Biochemist: The target is an actinomycete two-component system response regulator: MIRVLLADDEAMIRAGVAAILSADDDIEVVSEAGDGREAVEQARRTRPDVALVDIRMPRLGGLAAVEEIRGLLPGTGVIMLTTLRRGRLHRARPRR

The starting binder is a nanobody: QVQLVESGGGLVQAGGSLRLSCAASGSISRFFAAGWYRQAPGKERELVAAIVLNGKTIYADSVKGRFTISRDNAKNTVYLQMNSLKPEDTAVYYCNFLRLSGGENYFTVEAYWGKGTPVTVSS

This is the structural model for those sequences.
Amino acid sequence: MIRVLLADDEAMIRAGVAAILSADDDIEVVSEAGDGREAVEQARRTRPDVALVDIRMPRLGGLAAVEEIRGLLPGTGVIMLTTLRRGRLHRARPRR
Amino acid sequence: QVQLVESGGGLVQAGGSLRLSCAASGSISRFFAAGWYRQAPGKERELVAAIVLNGKTIYADSVKGRFTISRDNAKNTVYLQMNSLKPEDTAVYYCNFLRLSGGENYFTVEAYWGKGTPVTVSS
Repeated sequence: MIRVLLADDEAMIRAGVAAILSADDDIEVVSEAGDGREAVEQARRTRPDVALVDIRMPRLGGLAAVEEIRGLLPGTGVIMLTTLRRGRLHRARPRR
Repeated sequence: QVQLVESGGGLVQAGGSLRLSCAASGSISRFFAAGWYRQAPGKERELVAAIVLNGKTIYADSVKGRFTISRDNAKNTVYLQMNSLKPEDTAVYYCNFLRLSGGENYFTVEAYWGKGTPVTVSS
């Protein structure tokens, strides 16, 4: 049983990824987090085998959260999530 | 390349109903989640409803009990049934499909967006 912490601030992404992971009988999502500070707290509490962490989270960012988790739990594997937008760009212009 | 085509929006009186559809064109065998966001003028885009691979659904508190999301896997289409519509439901509604890709140490969530379909609920 691989115990996973899932951290992502987008509810749809978090729910969808949790559903993928839970479809594998060898994987259990033992905790979820919506920001980096919550991710560190949940990692300390549940001591997962793997932390799956979004790069772009509010408050304590994903990279900072990973650094803290690695310090607390050196045996925990870390996998990063990234998000790419596909489709037409209708609104944003690059800012300088 | 995957394109999303939304339909079913329009003008409706308060208390009425609309059914939005979002059909994906092209190959979408690996989409793990689909849903609807909305954006009213002057507001940020917000999640309205989502459905994931195992059939679990998520709803914004403001639409629970009034809106129902469903998916027809054979048609690669997601639906949003909107009942008991209120003026505050007025917004452009966007469908969104998520696909997962990646390698050993990372995963990428690819978000595909429709162009949006306007919904106006008049008093």

How does it sit?

Structural biologist: All structures and binding changes here are computed, with nothing measured at the bench. Numbering is sequential along each chain, not by antibody convention. The binder's CDR3 pairs its backbone with the target strand running from M80 toward R86. CDR1, CDR2 and nearby framework cover the target helix bearing M12, G16 and I20.

Biochemist: Take binder edits L53->Y and V109->T. L53 grazes target I20; V109 contacts I13 and pairs with the strand. Is affinity expected to increase?

Structural biologist: No, a decrease is expected. Y53 reaches target A19 and I20. T109 keeps the pairing and adds hydrogen bonds to T82 and T83, but loses I13. Polar bonds may be poor compensation for that hydrophobic contact, though either edit could be responsible.

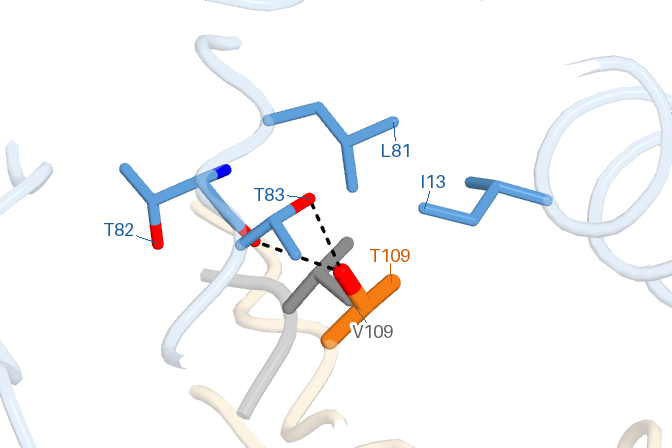
Close-up of V109->T near target I13, L81, T82 and T83, with the old side chain gray, the new one orange and the target blue. Throughout, dashed lines are the polar contacts of just the one model drawn; the discussion ignores those that don't recur across predictions.

Biochemist: From the start again, are A34->V and V52->K deleterious? A34 skims target M12, and V52 rests on A15, G16 and A19.

Structural biologist: Yes, strongly deleterious in the prediction. The binder adopts a different pose, with K52 forming a salt bridge to target D24 and V34 making no lasting contact. A long, charged lysine probably cannot sit where valine met those small helix residues.

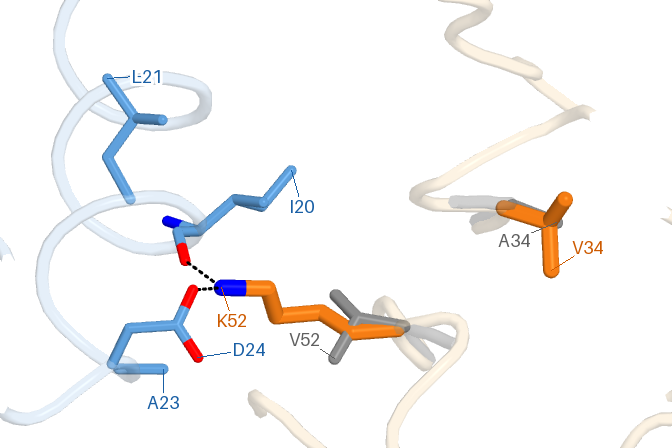
V52->K and A34->V with target I20, L21, A23 and D24, the old binder overlaid on the new pose.

Biochemist: Which way would T108->V and A111->Q move binding? T108 hydrogen-bonds to target T82, and A111 pairs its backbone with L84 and R86.

Structural biologist: Upward, by prediction, making this the best design so far. V108 lies against T82, while Q111 keeps the pairing and reaches T83. Together they plausibly add side-chain packing along an intact strand.

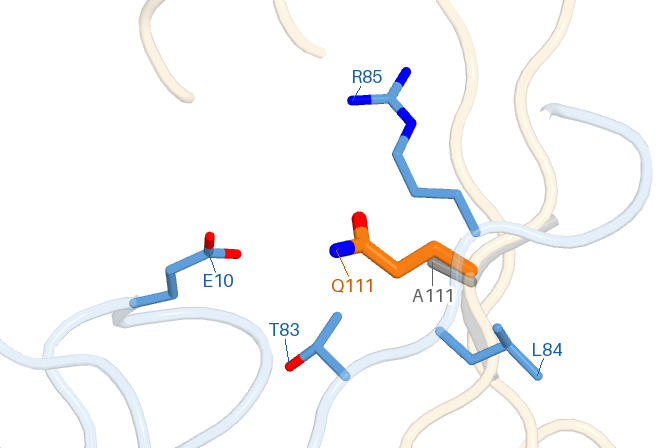
A111->Q beside target E10, T83, L84 and R85.

Biochemist: On that design, are L98->F and F107->Y expected to raise affinity? L98 touches target M12 and I13; F107 pairs with the strand and meets L52, I79 and L81.

Structural biologist: No, a large decrease is expected. The binder cannot be placed reliably, so any reason is tentative. A ring at 98 might crowd the helix, or tyrosine's hydroxyl might be buried without a partner.

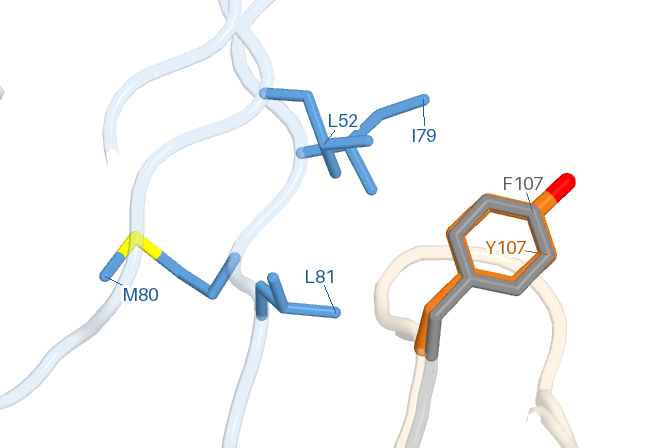
F107->Y among target L52, I79, M80 and L81.

Biochemist: Do A34->H and E110->H harm binding? A34 skims target M12, and E110 has a salt bridge with R86.

Structural biologist: No, they are predicted to help, and both join the best design so far. H110 lies against R86 and hydrogen-bonds to it, while H34 still only skims M12. Binder V109 gains target T83, and F107 loses L52. Histidine may suit the arginine's flat end, but these contacts don't clearly explain the gain.

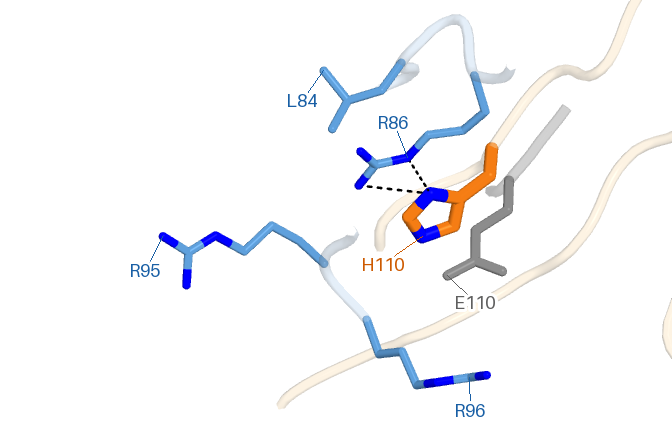
E110->H with target L84, R86, R95 and R96.

Biochemist: In what direction would Y106->F and F107->W take that design? Y106 rests on target M80, and F107 on I79.

Structural biologist: Upward, as modelled, so this becomes the best design so far. F106 touches target I55, M80 and T82. W107 keeps the backbone pairing and spans L21, L52 and I79. The larger indole seems to fill that hydrophobic patch more fully.

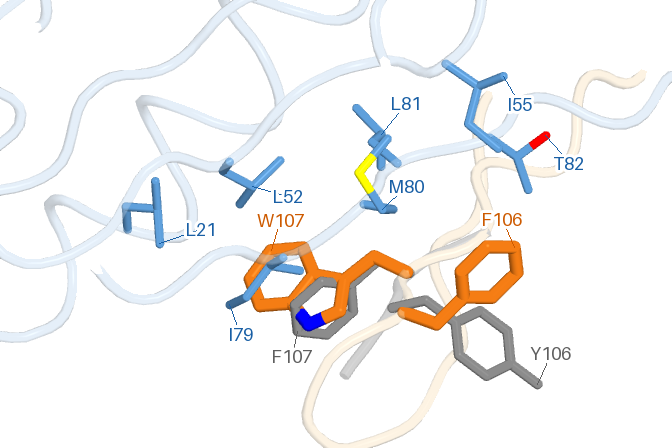
F107->W and Y106->F against target L21, L52, I55, I79, M80, L81 and T82.

Biochemist: Should G35->F and F106->Q increase affinity? G35 lies just within reach of target M12, and F106 covers I55, M80 and T82.

Structural biologist: No, a steep drop is expected, and no dependable complex emerges. Phenylalanine may have no room beside M12, and glutamine replaces a hydrophobic ring with a polar amide. Either could contribute.

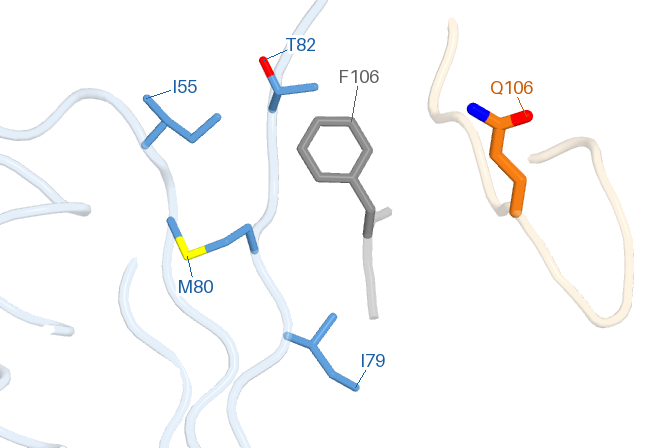
F106->Q near target I55, I79, M80 and T82, the variant overlaid on the earlier design's pose.

Biochemist: Back on the best design so far, are N96->L and F106->Y deleterious? N96 brushes target M12, and F106 has those same contacts.

Structural biologist: No, they are predicted to be neutral, and neither is kept. L96 settles against M12 as binder Y37 loses it, and Y106 retains only M80. Either aromatic may serve at 106, or gains and losses may cancel.

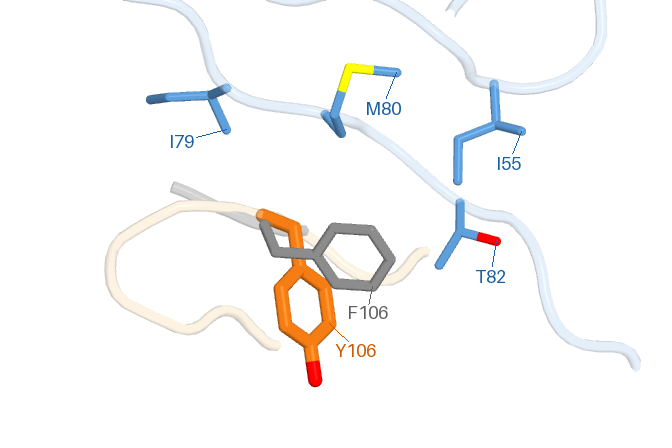
F106->Y beside target I55, I79, M80 and T82.

Biochemist: Where would G35->A and N54->R move binding? G35 is at the edge of target M12, and N54 at the edge of A19.

Structural biologist: Sharply downward, in the prediction. A35 presses on M12, and R54 finds no stable partner. Binder L53 gains A19, but Y37 loses M12, and V52 and I58 lose A15. Even a methyl group at 35 may shift the helix, although the arginine could also matter.

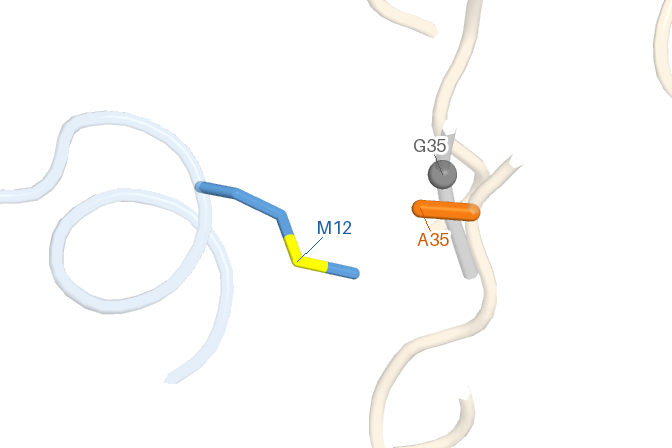
G35->A next to target M12.

Biochemist: Is G35->A with N105->G expected to raise affinity? G35 skims target M12, and N105 makes a backbone hydrogen bond to M80.

Structural biologist: No, a large decrease is expected. G105 keeps that bond, while A35 again meets M12 and Y37 loses it. The repeat suggests that glycine leaves space the methionine needs, though a more flexible 105 may add to the cost.

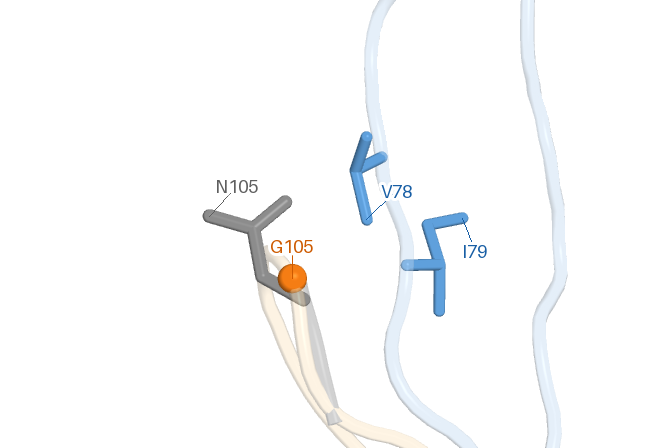
N105->G alongside target V78 and I79.

Biochemist: Are H34->W and V109->W deleterious? H34 hardly reaches target M12; V109 sits among I13, L81 and T83.

Structural biologist: Yes, severely so by prediction, and the binder's placement becomes uncertain. Tryptophan is probably too bulky for the space between helix and strand at 109, but W34 cannot be ruled out.

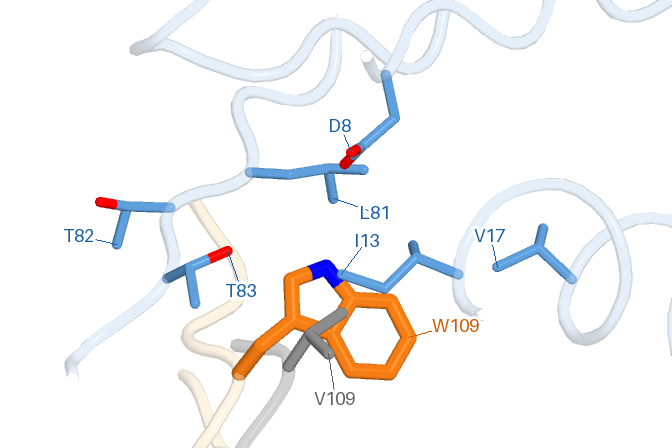
V109->W amid target D8, I13, V17, L81, T82 and T83.

Biochemist: Which way would F32->Y and L98->G send binding? F32 covers target G16, V17 and I20, and L98 meets M12 and I13.

Structural biologist: Far downward, as computed. Y32 trades V17 for I13, and G98 scarcely reaches M12. Binder V52 and I58 lose helix contacts too. Removing leucine probably leaves a hollow that the shifted ring cannot fill.

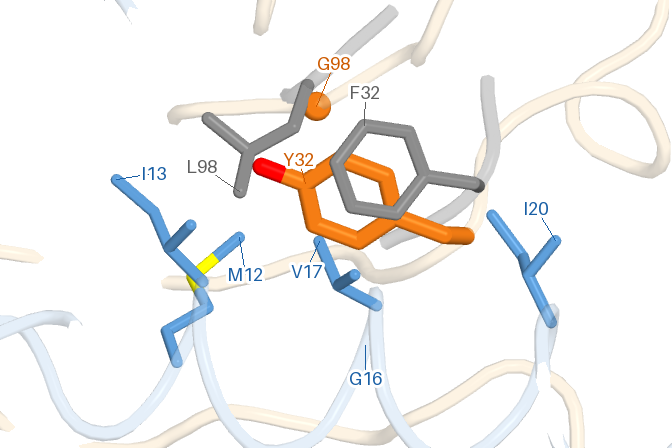
F32->Y and L98->G against target M12, I13, G16, V17 and I20.

Biochemist: Is an increase expected from F32->N and Y112->H? F32 has that same helix patch, and Y112 leans on target R86.

Structural biologist: No, a large decrease is expected. H112 still meets R86, but N32 keeps only I20, amid scattered gains and losses elsewhere. A small polar side chain likely covers this hydrophobic surface poorly.

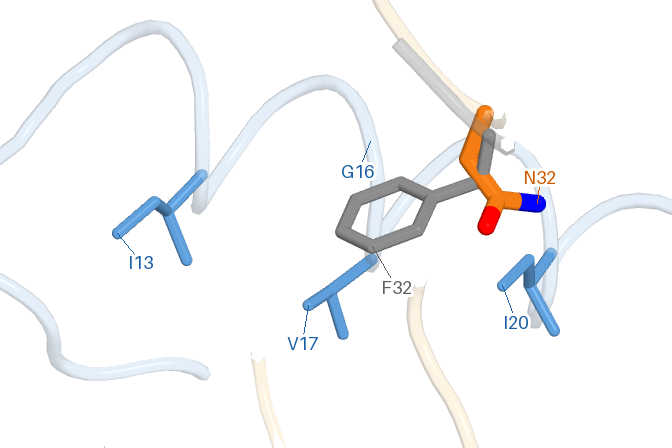
F32->N near target I13, G16, V17 and I20.

Biochemist: Do W107->F and H110->F hurt? W107 spans target L21, L52 and I79, and H110 hydrogen-bonds to R86.

Structural biologist: Yes, they are predicted to be deleterious. F107 stays paired with the strand but keeps only I79 from that patch, and binder F106 loses I55. F110 touches L84 and R86 without the hydrogen bond. Both the smaller ring and the missing bond could matter.

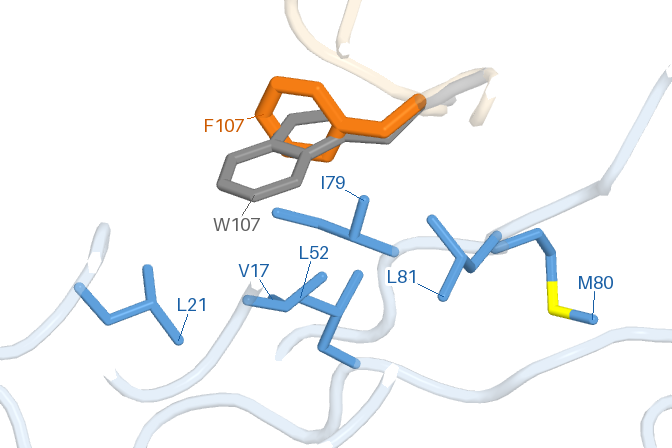
W107->F among target V17, L21, L52, I79, M80 and L81.

Biochemist: In what direction, if any, would F32->M and N54->D move binding? F32 lies over target G16, V17 and I20, and N54 grazes A19.

Structural biologist: Predicted binding stays about level, so the best design so far stands. M32 covers the same residues, D54 remains peripheral, and binder L100 picks up I20. Position 32 seems to need hydrophobic coverage more than a ring.

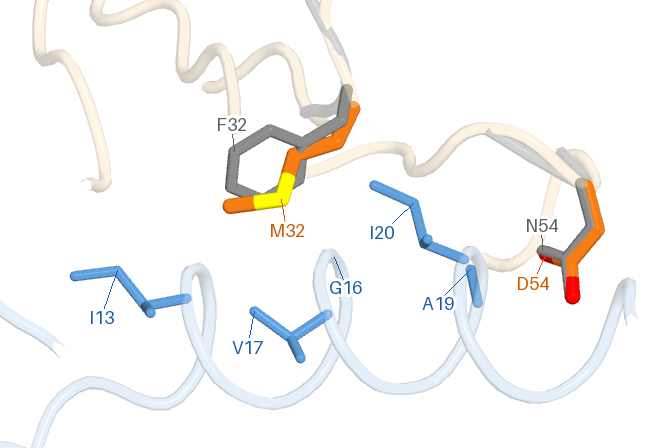
F32->M and N54->D with target I13, G16, V17, A19 and I20.

Biochemist: Are N105->G and V109->L expected to increase affinity? N105 bonds to the backbone of target M80, and V109 touches I13, L81 and T83.

Structural biologist: No, a decrease is expected. The backbone bonds survive, and L109 keeps I13 and L81 but loses T83. Valine's compact, beta-branched shape may fit better, or glycine may loosen the start of the paired strand.

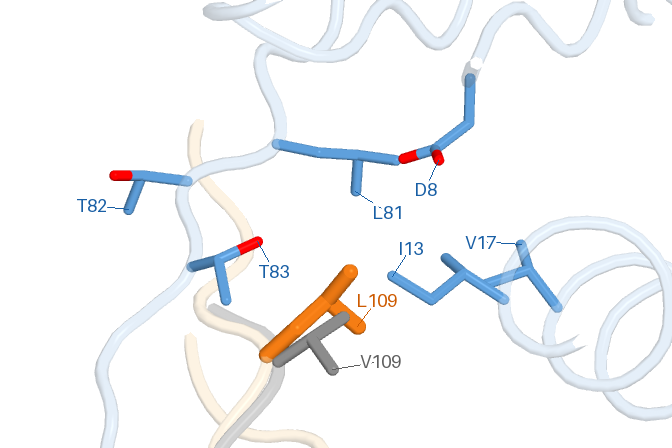
V109->L amid target D8, I13, V17, L81, T82 and T83.

Biochemist: Are W107->F and V108->E deleterious? W107 reaches target L21, L52 and I79, and V108 rests on T82 and L84.

Structural biologist: Yes, deleterious as modelled. F107 loses L21, E108 keeps only L84, and binder F106 slips off I55 and T82. Both returns to phenylalanine give up L21, which supports tryptophan at 107, although a charge against L84 may also cost something.

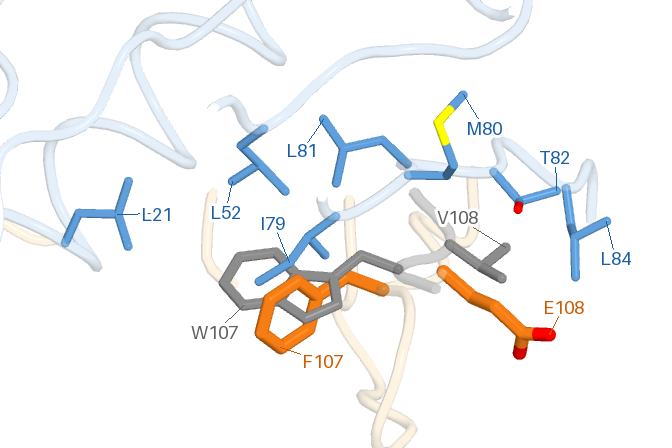
W107->F and V108->E beside target L21, L52, I79, M80, L81, T82 and L84.

Biochemist: Which design comes out best overall?

Structural biologist: The one carrying A34->H, Y106->F, F107->W, T108->V, E110->H and A111->Q. It is predicted to bind far better than the start, with a confidently modelled interface: QVQLVESGGGLVQAGGSLRLSCAASGSISRFFAHGWYRQAPGKERELVAAIVLNGKTIYADSVKGRFTISRDNAKNTVYLQMNSLKPEDTAVYYCNFLRLSGGENFWVVHQYWGKGTPVTVSS

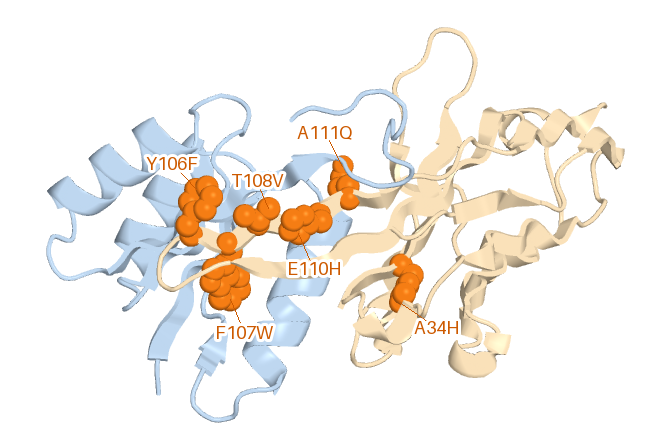
The whole final complex, with the target pale blue, the binder pale orange and side chains that differ from the start as orange spheres.

Biochemist: What does this target want from a binder?

Structural biologist: Edits came in pairs, so individual preferences are inferences. The predictions favor CDR3 backbone pairing with target M80 through R86, supported by well-fitted side chains. That means an aromatic at binder 106, tryptophan at 107 reaching L21, L52 and I79, and compact valines at 108 and 109. Glutamine at 111 suits T83, and histidine at 110 suits R86, where a salt bridge appears dispensable.

Against the helix, they favor phenylalanine or methionine at binder 32, valine at 52, leucine at 98, and glycine at 35 to leave room for target M12. They disfavor any added bulk at 35 or 109, shrinking 98 or 107, and polar or charged groups on the hydrophobic patches, even when those bring new hydrogen bonds or a salt bridge.